Fitting a minibinder to a TY-Chap domain

A surface that mixes oily and charged side chains poses a double problem: a binder must cover the hydrophobic groups without stranding the charges away from water or a partner. Such was this largely helical site on a TY-Chap central domain-containing protein from Mycobacteriaceae. All structures and binding effects described here were computed, not measured, and may be mistaken.

Target sequence: MQQVAGVLGLGGNSDSPKTNDDLDAWLKATLEEAFGITDIQRDEDGDIPIRYGSAVVFIRRSDPESPFLEIFAPLLEGFTITPDVYEAVNALNRQVPMAKATVDADNKEIILSADVLIAHTLSPDNLMFAVELVADTADHFDTMLQKRFGGRTMLDDDDDSFDV

Starting binder, 70 residues: RSRIEEYEELFFDKVVETPGGIQLVLAANRYKNDPAAKQRFLDSLDDPESRRVFELLVDYKRERDRARRR

This is the structural model for those sequences.
């Protein structure tokens, strides 16, 4: 039998962050290398915001005891809630792996999100696949939802966020 | 009416109706500016509709990039 710790890297130590500071440094280094950016800054909510075309993808961990890293991108806000919105969101969800779009009726907002397990098994490649999946999907669909249902995307909030 | 607007009216439904449509979106964004990689991906698609959707997605992404560069 092969040495499990050497094969899987899942022995719960070498590649896994041990503290929230270790996780923060790992996330920033991974994102900086993958996107070719430097000096990643957290916003006022403590999220890492990355603009990707029309979308902004946010990386968050709101509960330090949670085993999940939250990756999300707002798709649309300020639209009128109708049954057609829910049908479109359902159609999107049937196609998109790993992530889900939800309608927040109270805030008139649609958000695409994925939770990624961070307990000792998260590789840079797995993180970046999830980040890019959410970012690419949001970038593709956000302005299409806007065309269909009105409202605003993150492109309409084109403030001084990270560009490229 | 612009070419971008025509694509946006079509491509929500087209992507969600096409098997593997999200994979075509990801590939289009990744390869839109790499002609060799684009062609290799296109050649890997057996289904004629998937090939056509992918080509239209690449064209859409390029047109959108040009419009946003202003």
């Amino acid at each position: 039998m092969q040495q499990v710790a050497g094969v899987l890297g899942l022995g719960g130590n070498s590649d896994s962050p041990k503290t929230n500071d270790d996780l923060d440094a790992w996330l920033k280094a991974t994102l900086e290398e993958a996107f070719g950016i430097t000096d990643i800054q957290r916003d006022e909510d403590g999220d890492i915001p990355i603009r990707y075309g029309s979308a902004v993808v946010f990386i968050r961990r709101s509960d330090p005891e949670s085993p999940f890293l939250e990756i999300f991108a707002p798709l649309l806000e300020g639209f009128t809630i109708t049954p057609d919105v829910y049908e479109a969101v359902n159609a999107l969800n049937r196609q998109v792996p790993m992530a889900k779009a939800t309608v927040d009726a109270d805030n008139k907002e649609i958000i695409l999100s994925a939770d990624v397990l961070i307990a000792h098994t998260l590789s840079p490649d797995n993180l970046m696949f999830a980040v890019e999946l959410v970012a690419d999907t949001a970038d593709h669909f956000d302005t299409m939802l806007q065309k269909r249902f009105g409202g605003r995307t993150m492109l309409d909030d084109d403030d001084d966020s990270f560009d490229v | 009416r612009s070419r971008i607007e025509e694509y946006e009216e079509l491509f929500f439904d087209k992507v969600v109706e096409t098997p593997g449509g999200i994979q075509l979106v990801l590939a289009a964004n990744r390869y839109k500016n790499d002609p060799a990689a684009k062609q290799r991906f296109l050649d890997s698609l057996d289904d004629p509709e998937s090939r056509r959707v992918f080509e239209l997605l690449v064209d859409y992404k390029r047109e959108r990039d040009r419009a946003r560069r202003r």

Initially, the binder's helix 1 lay against target Phe141 and Met144, helix 2 reached target Leu133 and Asp136, and helix 4 offered positive charges to target Asp139. Each round was compared with the parent, meaning the best design up to that point.

1. This round put aspartate in place of Glu8 in helix 1, and the prediction was reduced binding. Glutamate had rested against target Met144, whereas the variant could not be placed reliably on the target. Aspartate keeps the charge but is a carbon shorter, so reach may have mattered.

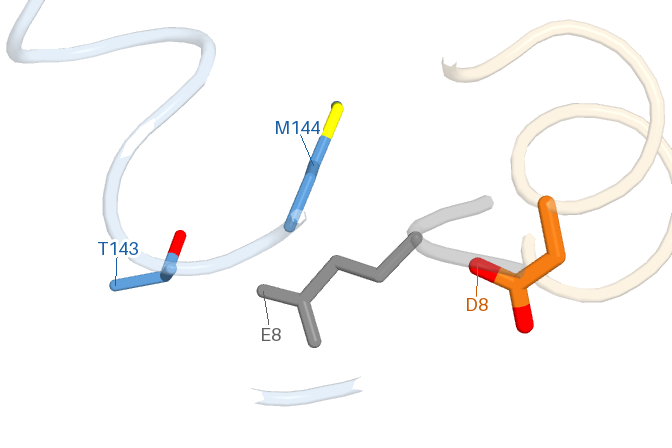
Aspartate (orange) in place of Glu8 (gray), overlaid on the parent's pose, with target Thr143 and Met144 in blue. Only one of the repeated predictions is pictured each time, with dashes for its possible hydrogen bonds; some don't hold up in repeat predictions, and the text doesn't count them.

2. With methionine in place of Leu26 in helix 2, predicted binding strength was higher than the parent's. Leucine had touched target Leu133 and Asp136; methionine kept both and added Phe129 and Glu132, while binder Ile22 gained target Pro97. The longer, flexible chain probably followed the target helix more closely. This variant became the parent.

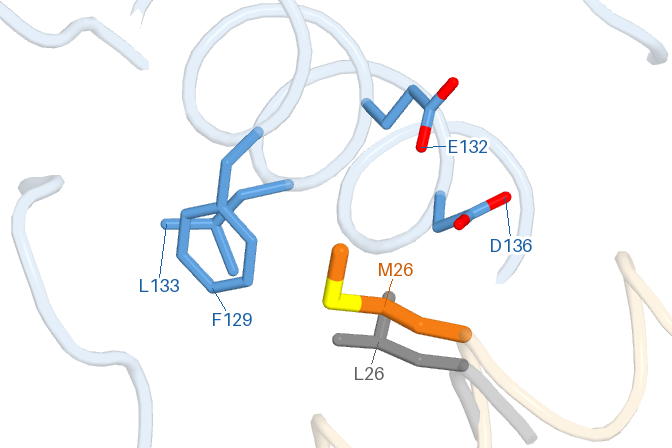
Methionine in place of Leu26, with target Phe129, Glu132, Leu133 and Asp136.

3. Phenylalanine in place of Tyr60 in helix 4 looked like a wash in the prediction. The ring still met target Met144 and added His140, suggesting that the hydroxyl contributed little. The parent kept tyrosine.

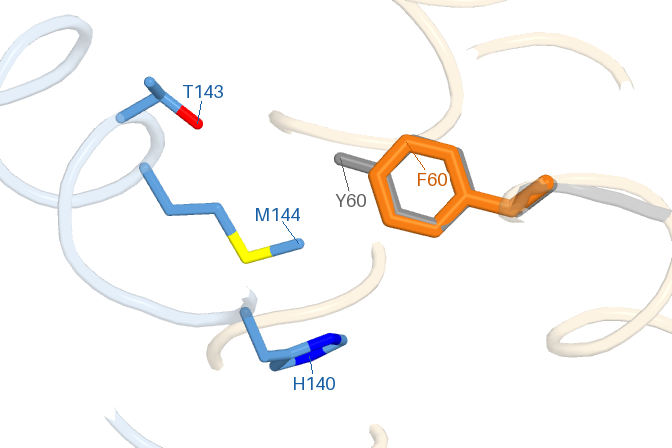
Phenylalanine in place of Tyr60, with target His140, Thr143 and Met144.

4. Against the parent, phenylalanine in place of Glu8 together with leucine in place of Arg64 was computed to be worse. Glu8 had grazed target Met144 and Lys147, while Arg64, in helix 4, had formed a salt bridge with target Asp139 and a hydrogen bond to its backbone. No dependable binding arrangement emerged for the variant. Leucine's side chain can make neither bond, but this round could not apportion the blame.

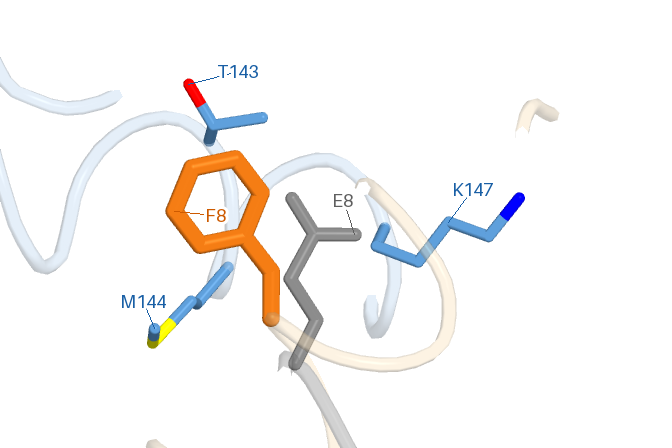
Phenylalanine in place of Glu8, with target Thr143, Met144 and Lys147.

5. Histidine in place of Arg30 in helix 2 was expected to leave the binder holding about as tightly. A salt bridge with target Glu132 became a hydrogen bond, and binder Glu8 picked up target Thr143. Either polar partner apparently suited Glu132, and arginine stayed.

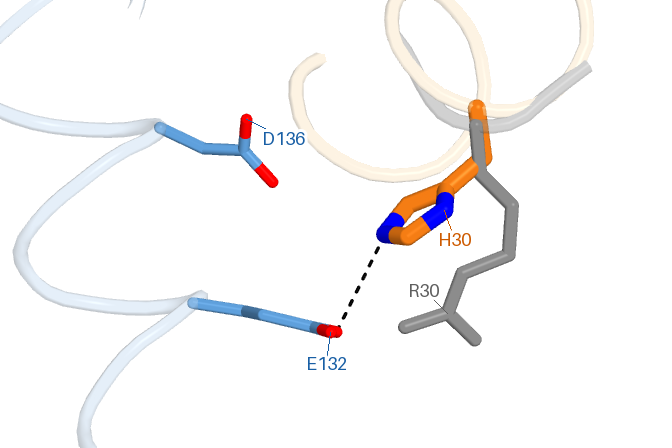
Histidine in place of Arg30, with target Glu132 and Asp136.

6. Next came serine in place of Arg68 in helix 4, with essentially no predicted effect on binding. In the parent, arginine only brushed target Gly53, Ser54, Asp139, Thr143 and Leu155, and serine made no lasting contact. There was seemingly little to lose, and the parent was unchanged.

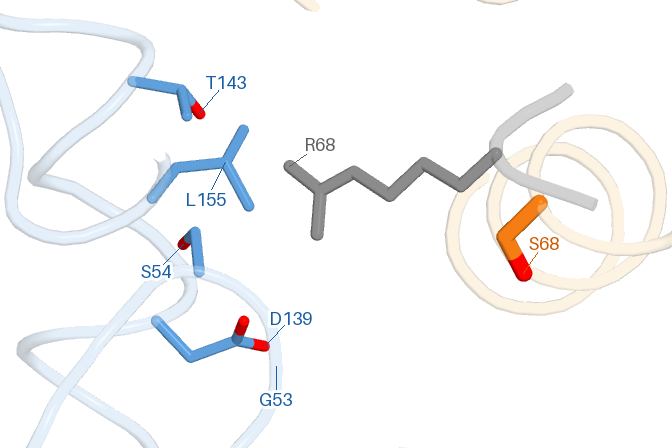
Serine in place of Arg68, with target Gly53, Ser54, Asp139, Thr143 and Leu155.

7. With valine in place of Phe11 and tryptophan in place of Arg30, modelled binding strength fell below the parent's. Phe11, in helix 1, had leaned on target Met144, and Arg30 had paired with target Glu132; the variant's position on the target was uncertain. Lost hydrophobic bulk, a large ring replacing a charge, or both could have been responsible.

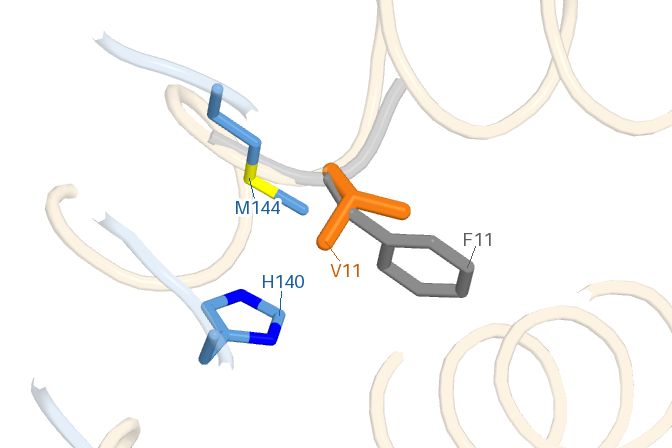
Valine in place of Phe11, with target His140 and Met144.

8. Leucine in place of Lys14 in helix 1 looked like an improvement in the model. Neither residue touched the target consistently, so contacts did not explain the gain. Leucine favors helices and might have steadied the binder itself. The substitution was carried forward.

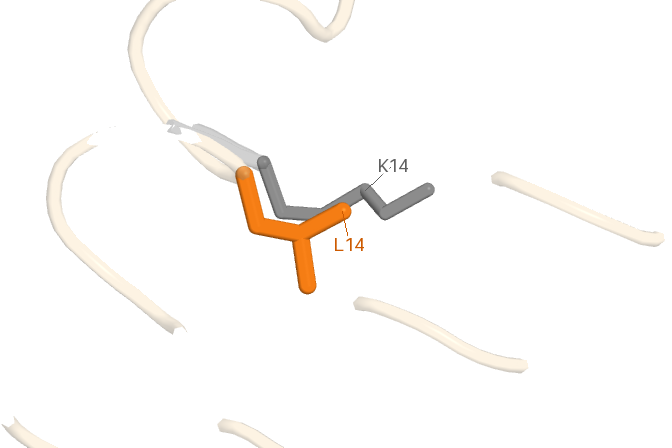
Leucine in place of Lys14, with no target residue near enough to draw.

9. Compared with the parent, serine in place of Arg64 was predicted to be worse. The salt bridge to target Asp139 and the hydrogen bond to its backbone both vanished, presumably because serine is short and uncharged. Elsewhere, binder Glu8 gained target Thr143 and binder Phe11 lost target His140. Unlike round 4, this isolated the arginine's value.

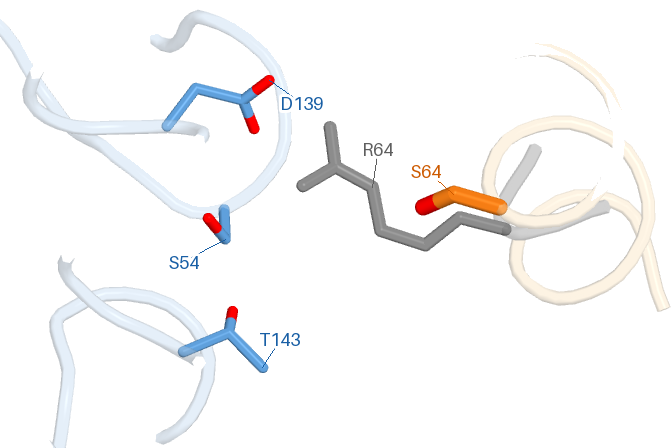
Serine in place of Arg64, with target Ser54, Asp139 and Thr143.

10. Valine in place of Ile4 and aspartate in place of Glu5, both in helix 1, were expected to tighten binding. Position 4 made no stable target contact either way. Glu5 had only skimmed target Lys147, whereas aspartate formed a salt bridge with it, and target His140 exchanged contact with binder Phe11 for binder Tyr60. The charge pair was a plausible cause, but neither substitution was tested alone. Both entered the parent.

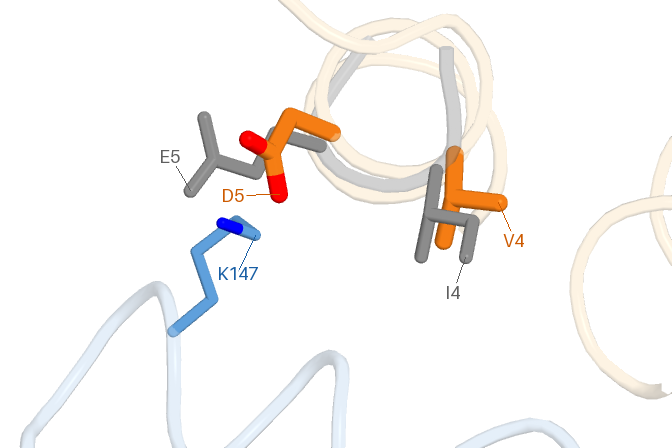
Aspartate in place of Glu5 and valine in place of Ile4, with target Lys147.

11. This round examined tryptophan in place of Glu9 in helix 1, and the prediction was weaker binding. Glutamate had hardly reached target Lys147, while tryptophan lay against it. The added contact may not have repaid the removal of a negative charge near target Lys147 and Arg148.

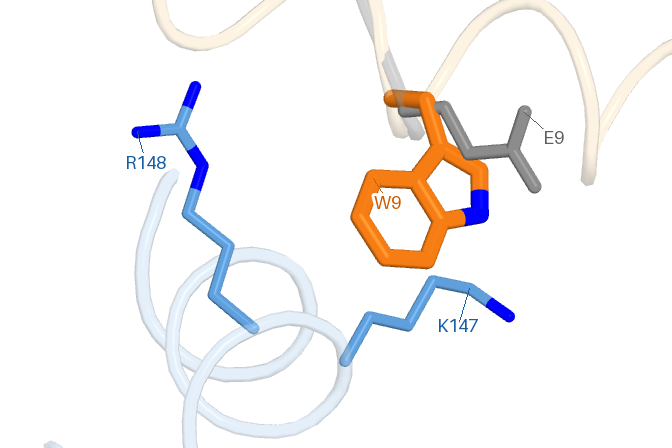
Tryptophan in place of Glu9, with target Lys147 and Arg148.

12. For leucine in place of Phe11, computed binding strength exceeded the parent's. Phenylalanine's contact with target Met144 gave way to a hydrogen bond from leucine's backbone to target His140. Binder Glu8 gained a hydrogen bond to target Thr143, while binder Tyr60 lost its packing on target His140 and binder Lys61 its hydrogen bond there. The smaller hydrophobic side chain perhaps let the helix settle differently. Leucine was kept.

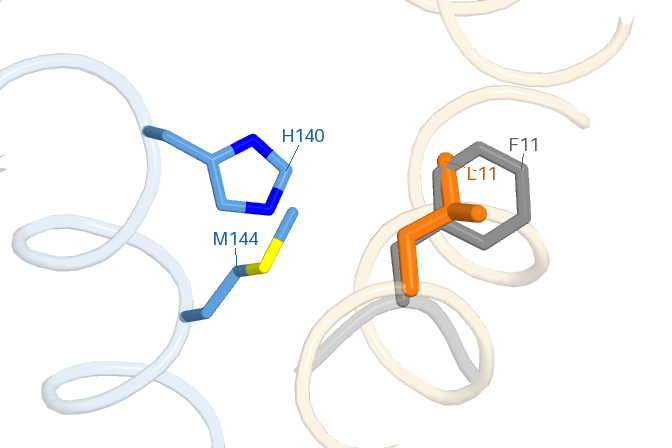
Leucine in place of Phe11, with target His140 and Met144.

13. Glutamine in place of Ile22 in helix 2 looked like a step backward in the prediction. Isoleucine had nestled among target Gln95, Val96, Pro97 and Phe141. Glutamine touched target Pro97, Leu133 and Thr137 and hydrogen-bonded to Thr137, while its backbone and that of binder Gly21 bonded to target Gln95. These bonds apparently could not replace hydrophobic contact with Val96 and Phe141, as burying an amide costs it its bonds to water.

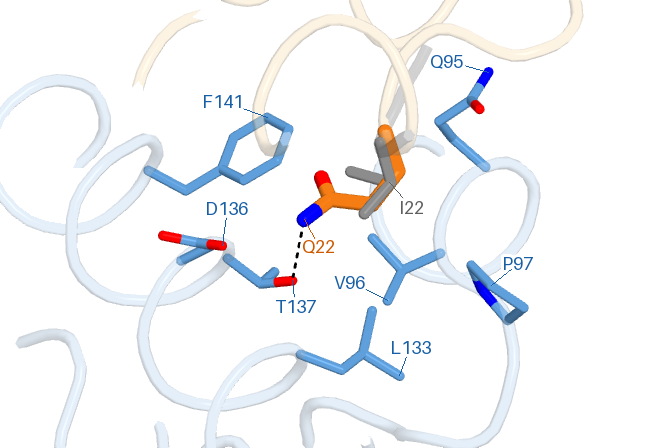
Glutamine in place of Ile22, with target Gln95, Val96, Pro97, Leu133, Thr137 and Phe141.

14. Set against the parent, threonine in place of Leu11 was computed to be far worse. The backbone bond to target His140 disappeared, leaving only glancing contact with His140 and Met144. Binder Tyr60 and Lys61 regained target His140, but binder Phe12 lost target Ala88. Small, polar and branched near the backbone, threonine may have seated the helix poorly.

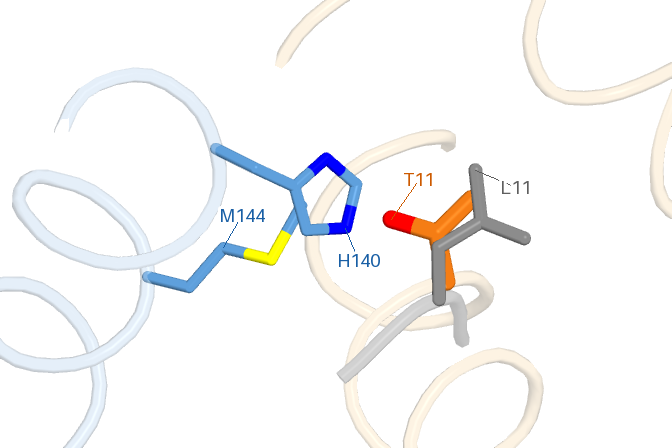
Threonine in place of Leu11, with target His140 and Met144.

15. Glutamate in place of Asp59 in helix 4 was expected to leave binding about as tight. Neither residue engaged the target steadily and the charge was preserved, which fit the neutral result. Aspartate remained.

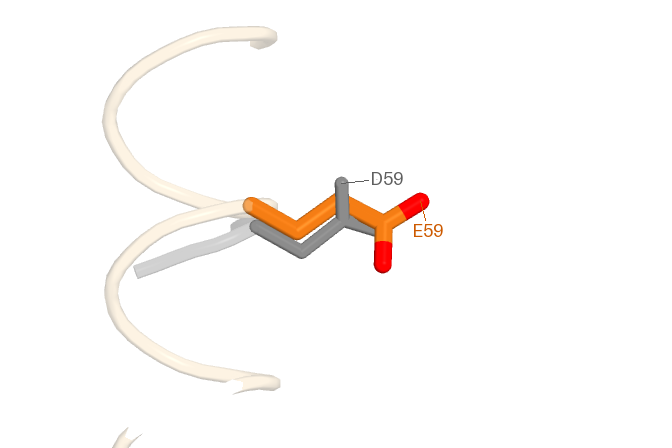
Glutamate in place of Asp59, with no target residue within drawing range.

16. Alanine in place of Leu11 came next, and predicted binding dropped sharply. Alanine touched target Met144 but lacked the backbone bond to target His140. Binder Glu8 lost its bond to target Thr143, although binder Lys61 recovered its own to His140. Because alanine suits helices well, the result suggested that side-chain size mattered here.

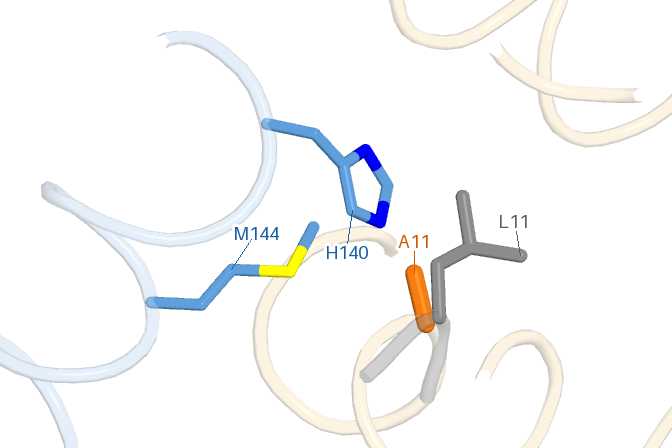
Alanine in place of Leu11, with target His140 and Met144.

17. With methionine in place of Val15 in helix 1, modelled binding strength was far below the parent's. Methionine retained valine's backbone bond to target Gln95 and contact with His140, and added target Phe141. Binder Arg68 gained a salt bridge with target Asp139, but binder Leu11 lost its bond to target His140. The longer chain may have crowded an already snug spot.

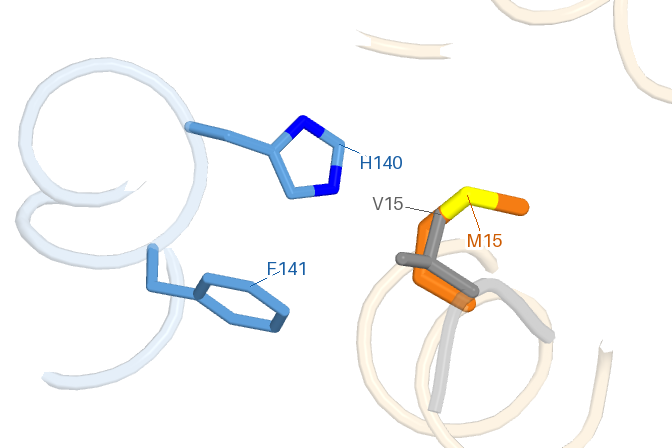
Methionine in place of Val15, with target His140 and Phe141.

18. Histidine in place of Phe12 in helix 1 looked like a large step backward in the model. Phenylalanine had sat among target Ala88, Phe141, Met144, Leu145 and Arg148; histidine merely grazed Phe141 and Met144. Binder Glu8, Leu11 and Asp13 also lost their bonds to target Thr143, His140 and Arg148, respectively. The polar ring probably suited this oily pocket too poorly to anchor the helix.

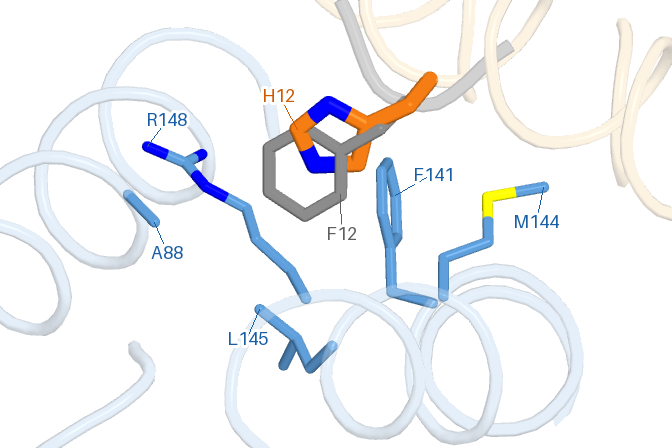
Histidine in place of Phe12, with target Ala88, Phe141, Met144, Leu145 and Arg148.

The best design was the parent established in round 12, carrying Val4, Asp5, Leu11, Leu14 and Met26. It was predicted to bind far better than the starting design, and its interface was modelled with confidence.

Final sequence: RSRVDEYEELLFDLVVETPGGIQLVMAANRYKNDPAAKQRFLDSLDDPESRRVFELLVDYKRERDRARRR

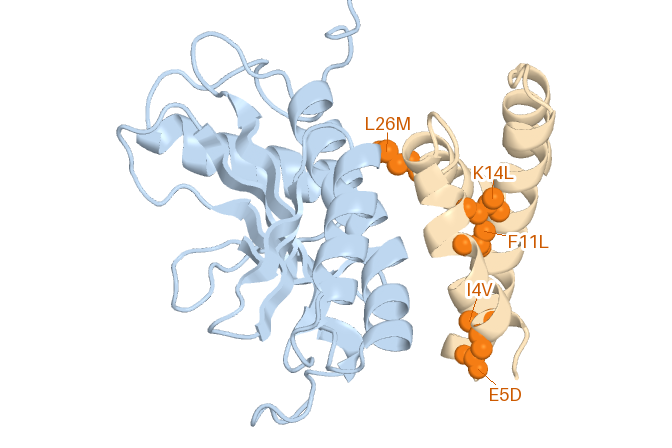
The final complex, with the target in pale blue, the binder in pale orange and the substituted side chains as orange spheres.

For this target, the predictions favored a closely fitted hydrophobic center on the binder. That meant phenylalanine at 12 for the pocket around target Phe141 and Met144, compact valine at 15, isoleucine at 22, and methionine at 26 reaching toward target Phe129. At 11, leucine outperformed both the larger phenylalanine and the smaller residues tried.

Around that center, they favored complementary polar groups: binder Arg64 against target Asp139, and binder Glu8 beside target Thr143. Binder Asp5 near target Lys147 was favored as a pair with Val4, and binder Leu14 helped without steady target contact. Binder positions 30, 59, 60 and 68 tolerated the single substitutions tried. The predictions argued against polar residues at 12 or 22, shortening 8 or 64, shrinking 11 below leucine, and adding bulk at 9 or 15, even where a substitution brought new contacts.